The binder covers a patch of a HAD hydrolase-like protein from Eubacteriales where a helix lies beside strand residues and a loop near the end of the chain. The surface mixes hydrophobic side chains with charged and polar ones.

Target sequence: MIRIKKYVFDLDNTLIYTDYLNNAAYNYSLKCNGLSPINNCKRITREIVFESYPQLNNIQKDKIVKLKQQYFINNLHLTKGNDLLIKMLHFENKDNSILWTSADKTRVAALLDYYDINKLFKNIFFSSKTKVEYDIKKICELHECEAEQLFFYEDDLNVIKELKKLKLNVISL

The starting design is an 83-residue helical minibinder that meets this surface mainly through its first two helices.

Starting sequence: NRQEAIQAKIDEVVALALPLAIIIEELEREGSDEEMLRQAKRFLRRLARAFRRIKRTGDINVPEEFLDDVRRLIREYERLKAQ

The predicted pose of the binder on its target:
Amino acid sequence: MIRIKKYVFDLDNTLIYTDYLNNAAYNYSLKCNGLSPINNCKRITREIVFESYPQLNNIQKDKIVKLKQQYFINNLHLTKGNDLLIKMLHFENKDNSILWTSADKTRVAALLDYYDINKLFKNIFFSSKTKVEYDIKKICELHECEAEQLFFYEDDLNVIKELKKLKLNVISL
Amino acid sequence: NRQEAIQAKIDEVVALALPLAIIIEELEREGSDEEMLRQAKRFLRRLARAFRRIKRTGDINVPEEFLDDVRRLIREYERLKAQ
């Protein structure tokens, strides 16, 4: 029996390559706050920043994150779309596509608007992706489908590993 | 016009790449037809290169016999799956 395939798209480094701008935005914010840039990782995260500068208080942390976010949203032209995958998303019925992202809601909204793909998703599921099996249950609820109908586009090796442990389909491009 | 021709060729390439990516995942999961899997992967890589070339340069020259080979593989997979 042929079942309708349901798609789950990751955003960062799957649909849109954001590492360059993300790192530039954090390093801009660090510089504006008198701190040295972080150059020893592929992607600067909030956790990496706070571990690198444990002396920061909560006010300083909030200022750094806010300025990074402002810089990011103001410089979206420095991102690059995965043009092939975005085109494939356009070919799908939106009722069959969900975005599953650990990214901040404001940044996601800005990126989806910039690439004009915000209406190509049935739902957007925001999650840290730290409990993948729990997230799969929520995704099945949102897609109104069984897990074996799910096909994931994902770049994070830890997430991919967990999806494959659950015997789920992960499409590589 | 030239922009319309470029877009039409992009659409043609993408329309083949989508089912091929799915076929690759299903074949990898089943582990049953290594030759078809290898061929599907070669086709997808070549489609991805063609897509990038069209986007970068506007060169829409993609060999029709290659596109026919991709279509043939997709039809053969669908025939086998229907059994």

All structures and outcomes here come from computer predictions of the interface, and none has been confirmed by experiment. Each mutant is built on and compared with the working design, the best one so far. Target residues are labelled as such, and all others are the binder's.

Carrying E to R at position 25, the binder is predicted to attach far less firmly. In the starting design, E25 on the first helix lies against target N169 and V170 and hydrogen bonds to the latter's backbone. Arginine yields no reliable pose, perhaps because a long, positive side chain fits poorly against this loop.

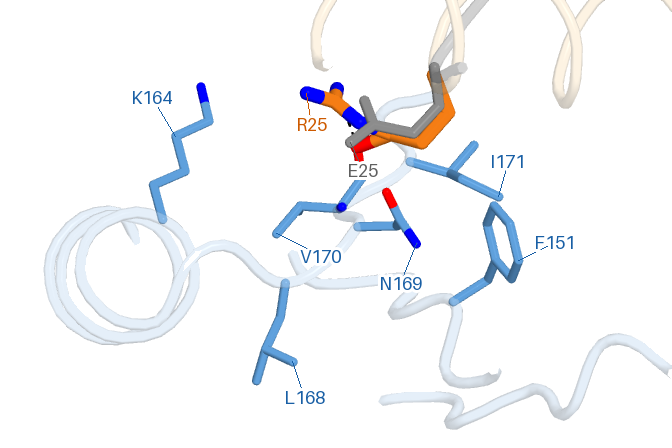
E to R at position 25, with the old side chain gray, the new one orange and target residues, including N169 and V170, blue. In every panel, a dashed line is a polar contact in that particular model; the text counts only contacts that most of the models share.

Changing F to W at position 51 seems to hurt predicted binding badly. F51, on the second helix, rests against target D83 and L84. With tryptophan the binder cannot be placed with confidence, which suggests that the larger ring does not fit.

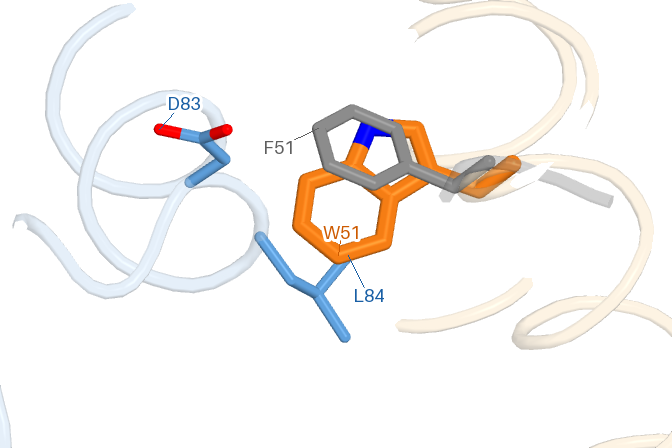
F to W at position 51, with target D83 and L84.

Relative to the working design, the mutant with F to Y at position 51 is expected to bind far worse. Tyrosine only adds a hydroxyl to the ring that meets target D83 and L84, yet no dependable complex emerges. A polar group may be costly to bury here.

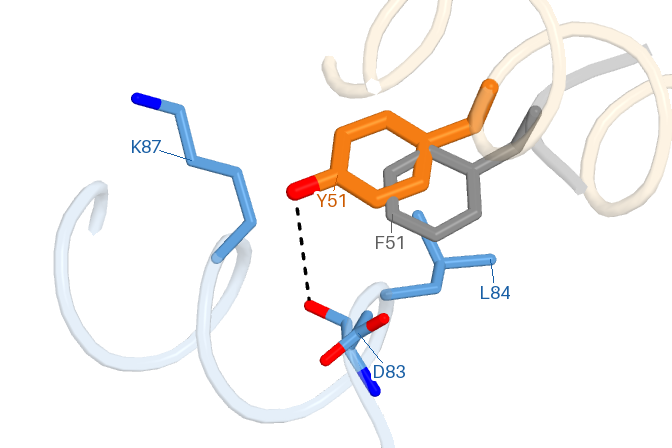
F to Y at position 51, with target D83, L84 and K87.

D to E at position 11 likely leaves predicted complex formation about the same. D11, on the first helix, forms a salt bridge with target K87 and leans on target F91, whereas glutamate only grazes that ring. The bridge therefore appears dispensable, though D11 stays.

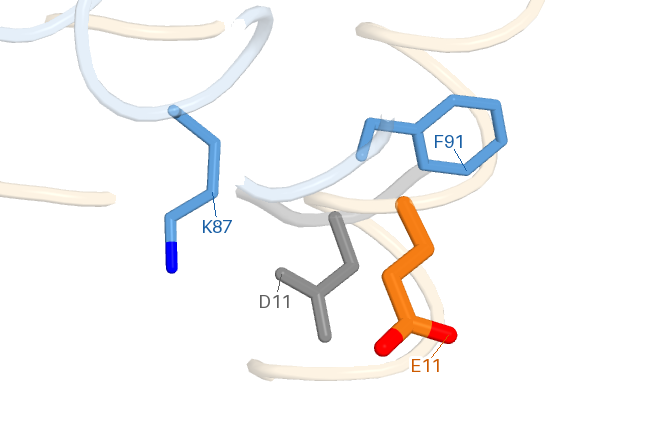
D to E at position 11, with target K87 and F91.

With E to D at position 25 and E to R at position 26, modelled engagement with the target fades sharply. E25 reaches the backbone of target V170, while E26 pairs with target K5 and touches target F151. Shortening one and reversing the other's charge could each do harm, but there is no trustworthy pose to tell.

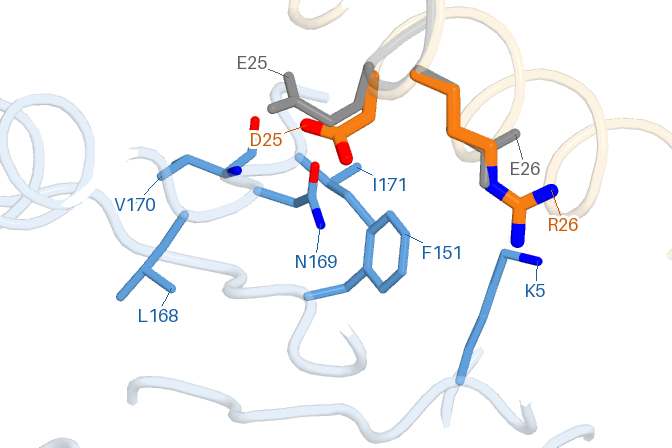
E to D at position 25 and E to R at position 26, laid onto the working design's pose, with target K5, F151, N169 and V170.

Carrying A to R at position 15, the binder is predicted to attach more firmly. Both side chains contact target F91 from the first helix, so no new partner explains the gain. Arginine may cover more of the ring or set its positive charge against the aromatic face. R15 enters the working design.

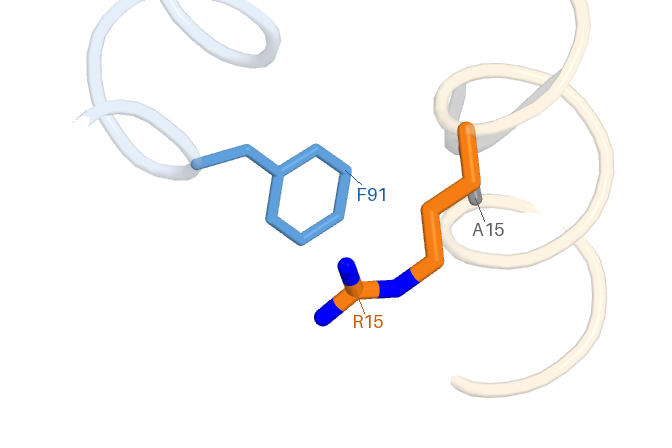
A to R at position 15, with target F91.

The change of L to V at position 18 seems to do great harm to predicted binding. L18, midway along the first helix, sits against target M88, and valine leaves the binder without a convincing placement. Shorter and branched near the backbone, valine may fall short of the target, and it is also less suited to a helix.

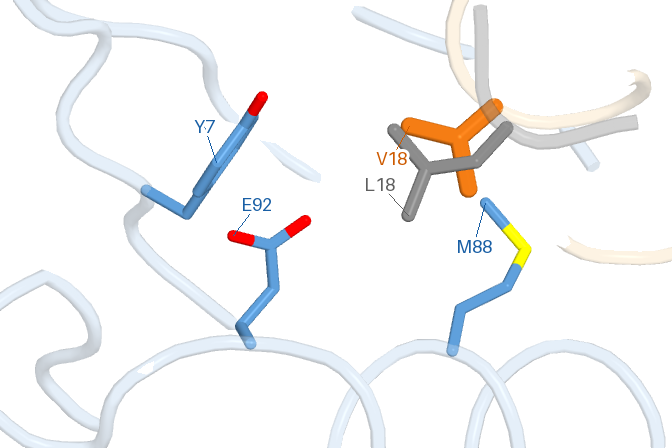
L to V at position 18, with target Y7, M88 and E92.

Against the working design, L to Y at position 18 with A to G at position 21 is expected to bind far worse. L18 contacts target M88, and A21 brushes target I171 and L173. The mutant's pose is uncertain. Tyrosine could crowd the interface and glycine could loosen the helix, but their effects cannot be separated.

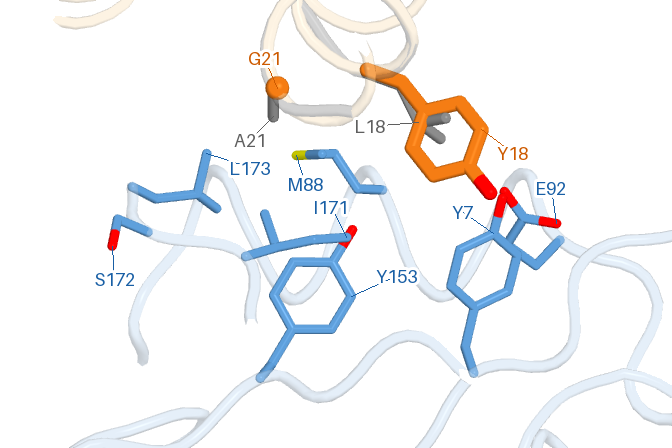
L to Y at position 18 and A to G at position 21, laid onto the working design's pose, with target M88, I171 and L173.

R to Y at position 15 likely disfavors complex formation in the prediction. R15 lies against target F91, but tyrosine keeps no consistent contact with the target. Two aromatic rings can stack when their geometry allows it, and this position apparently does not offer that geometry. R15 stays.

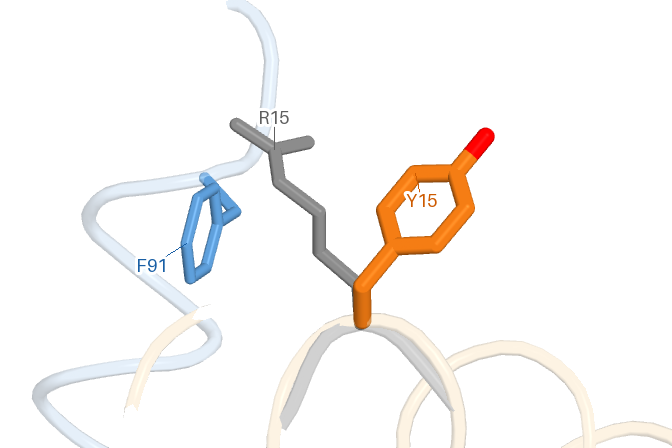
R to Y at position 15, with target F91.

With V to E at position 14 and L to G at position 18, predicted engagement falls steeply. V14 nestles among target K87, M88 and F91, and L18 adjoins target M88 one helical turn later. No reliable pose remains, plausibly because the pair puts a charge into a hydrophobic cluster while stripping away a neighboring side chain.

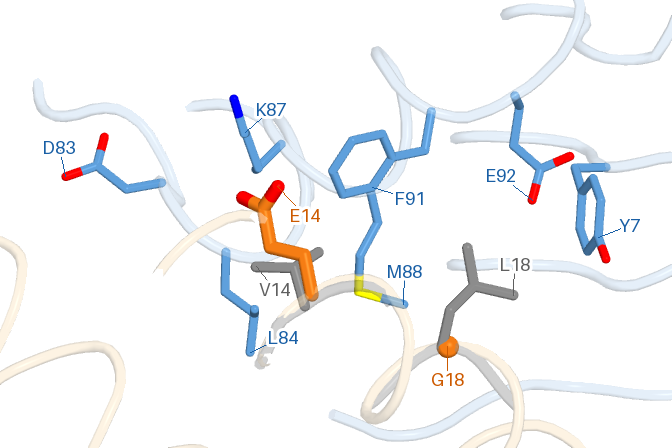
V to E at position 14 and L to G at position 18, laid onto the working design's pose, with target K87, M88 and F91.

Carrying E to Q at position 26, the binder is predicted to attach with about equal firmness. In the working design E26 rests on target F151, which glutamine touches only lightly. The negative charge seems unnecessary, but removing it brings no gain, so E26 stays.

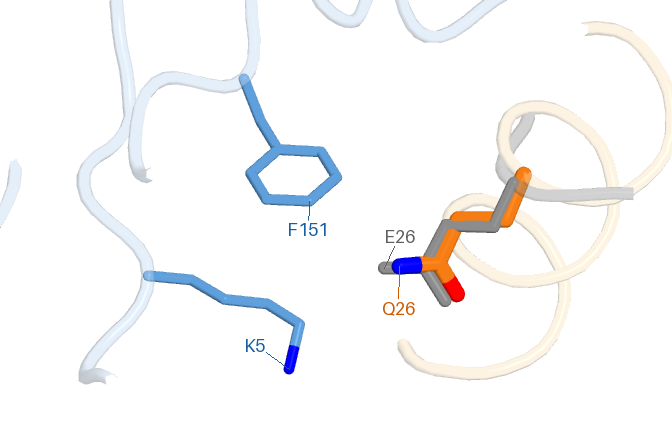
E to Q at position 26, with target K5 and F151.

Changing L to M at position 18 seems to help predicted binding greatly. Leucine in the working design contacts target M88, and methionine keeps that contact while also reaching target F91 and E92. Its flexible, unbranched chain probably follows this surface more closely, consistent with the poor result for short, branched valine. M18 joins R15 in the working design.

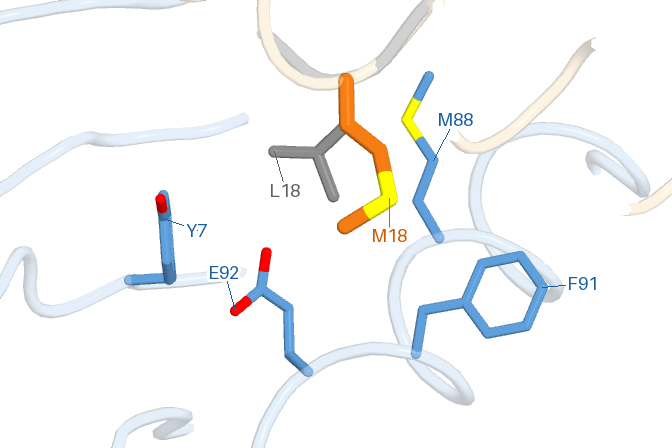
L to M at position 18, with target M88, F91 and E92.

Compared with the working design, I to R at position 10 with L to A at position 44 is expected to bind far worse. I10 only skims target K87, as L44 on the second helix does target S172 and L173. Such light contacts do not explain why the pose becomes unreliable. One possibility is that these hydrophobic residues support the binder's own fold.

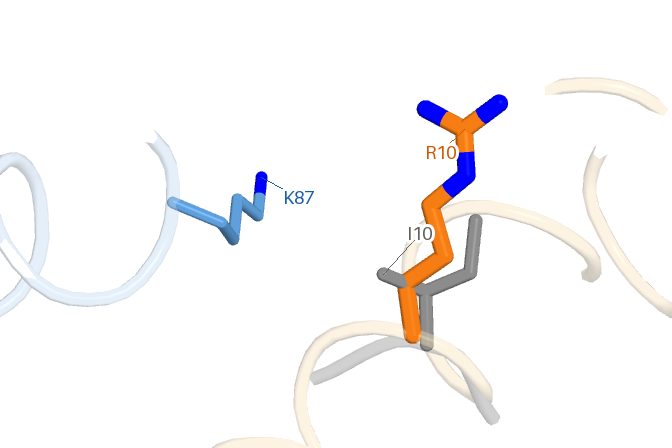
I to R at position 10, laid onto the working design's pose, with target K87.

E to N at position 25 with R to S at position 29 is predicted to strongly disfavor complex formation. N25 keeps the hydrogen bond to the backbone of target V170 and adds one to target N169, though it loses the packing against the valine. R29, late in the first helix, hydrogen bonds to target N169 and the backbone of target K167, while serine holds no lasting contact. Losing arginine's reach is a plausible cause, although neither change is tested alone.

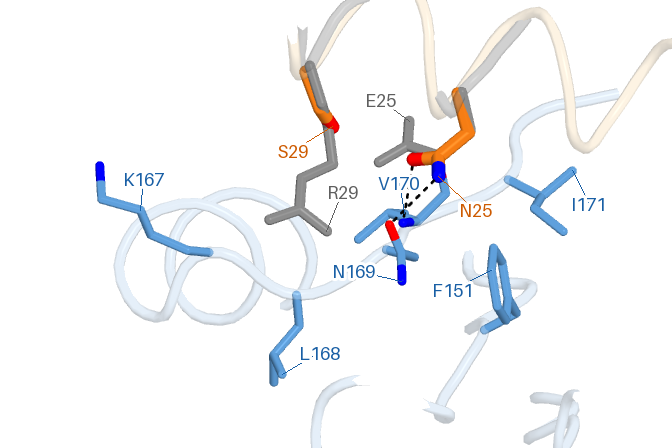
E to N at position 25 and R to S at position 29, with target K167, N169 and V170.

With F to K at position 51, modelled engagement fades sharply. The ring that lies on target D83 and L84 is gone, and the binder finds no clear placement. Lysine could in principle pair with the aspartate, but together with tryptophan and tyrosine it points to a need for a nonpolar group of phenylalanine's size.

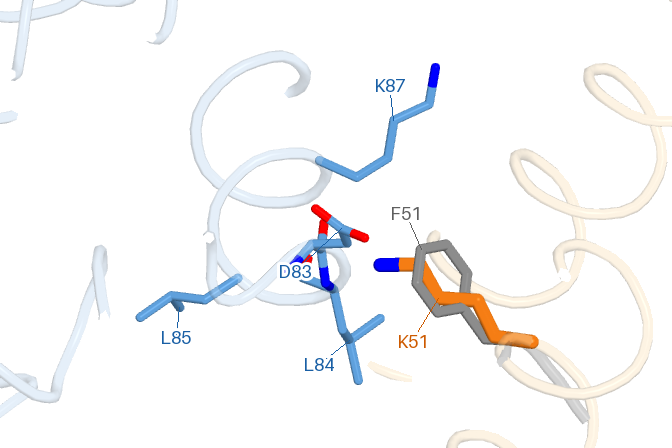
F to K at position 51, laid onto the working design's pose, with target D83 and L84.

Carrying M to R at position 18 and E to Y at position 26, the binder is predicted to attach far less firmly. R18 still meets target M88 and forms a salt bridge with target E92, but loses target F91. Y26 settles against target F151, which E26 only grazes in the working design. Elsewhere, L44 gains packing against target L173, and R29 loses its packing against target N169. The new contacts apparently do not make up for the losses, or for a charge at a largely hydrophobic site.

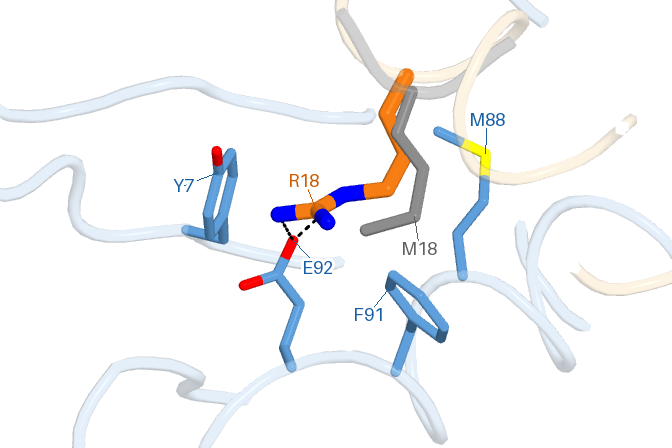
M to R at position 18, with target M88, F91 and E92.

Changing I to Y at position 22 and R to D at position 29 seems to hurt predicted binding severely. I22, on the first helix, fits against target K5 and F151, and R29 bonds to target K167 and N169. The mutant gives no dependable pose. Tyrosine may be too bulky, and aspartate lacks arginine's length and hydrogen bond donors, so either could be responsible.

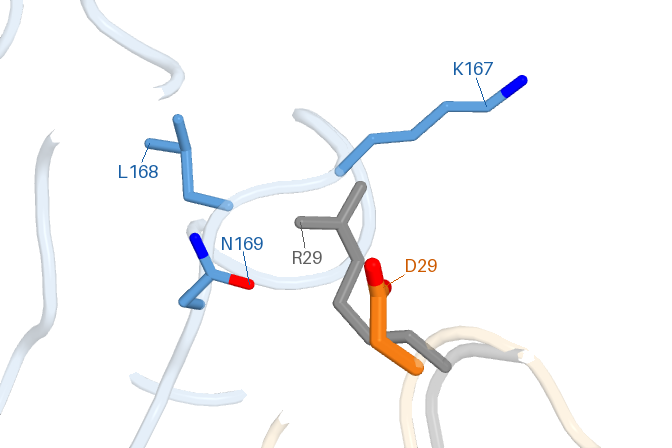
R to D at position 29, laid onto the working design's pose, with target K167, L168 and N169.

Relative to the working design, E to A at position 25 with A to I at position 48 is expected to bind better. A25 gives up glutamate's contacts with target N169 and V170, including the hydrogen bond, and touches target F151 instead. On the second helix, I48 presses against target L84, which alanine hardly reaches. E26 now rests on target F151, and R29 trades its backbone hydrogen bond for packing against target K167 and L168. Closer nonpolar packing may outweigh the lost bonds, though neither change can take the credit alone. Both are kept.

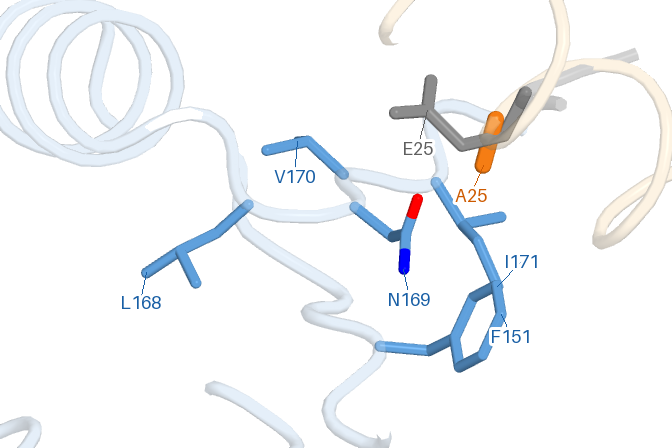
E to A at position 25, with target F151, N169 and V170.

The best design overall carries A to R at position 15, L to M at position 18, E to A at position 25 and A to I at position 48. It is predicted to bind far better than the start, and its interface is modelled with confidence.

Final sequence: NRQEAIQAKIDEVVRLAMPLAIIIAELEREGSDEEMLRQAKRFLRRLIRAFRRIKRTGDINVPEEFLDDVRRLIREYERLKAQ

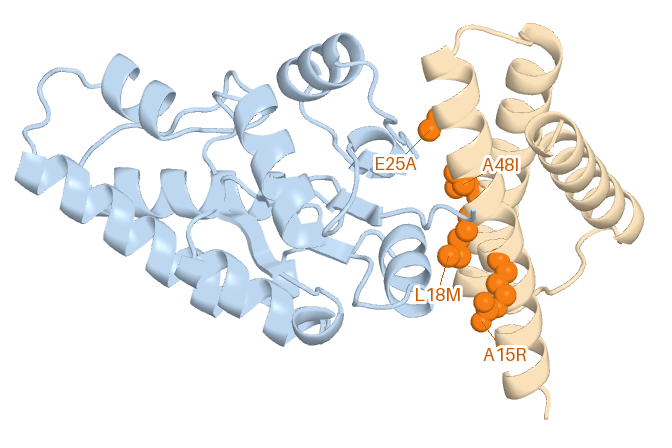
The whole final complex, with the target pale blue, the binder pale orange and the side chains that differ from the start as orange spheres.

The predictions favor a binder that covers target M88 and F91 with well-fitted side chains: a small hydrophobic V14, a long R15 and, most clearly, a flexible M18. Target L84 is best served by phenylalanine at position 51, accompanied by I48, while K55 pairs with target D83. Further along the first helix, the favored arrangement sets I22 and a small A25 against target F151, with R29 reaching the loop at target K167 to N169. The evidence for V14, I22, A25, R29 and I48 comes only from paired changes, and K55 is untested.

Positions 11 and 26 tolerate conservative changes, so their starting salt bridges seem to matter less than the packing. The predictions argue against valine at 18, tyrosine at 15, arginine at 25, and a larger or more polar side chain at 51. With less certainty, they also discourage charge at 14 or 18, glycine within the first helix, and a short side chain at 29.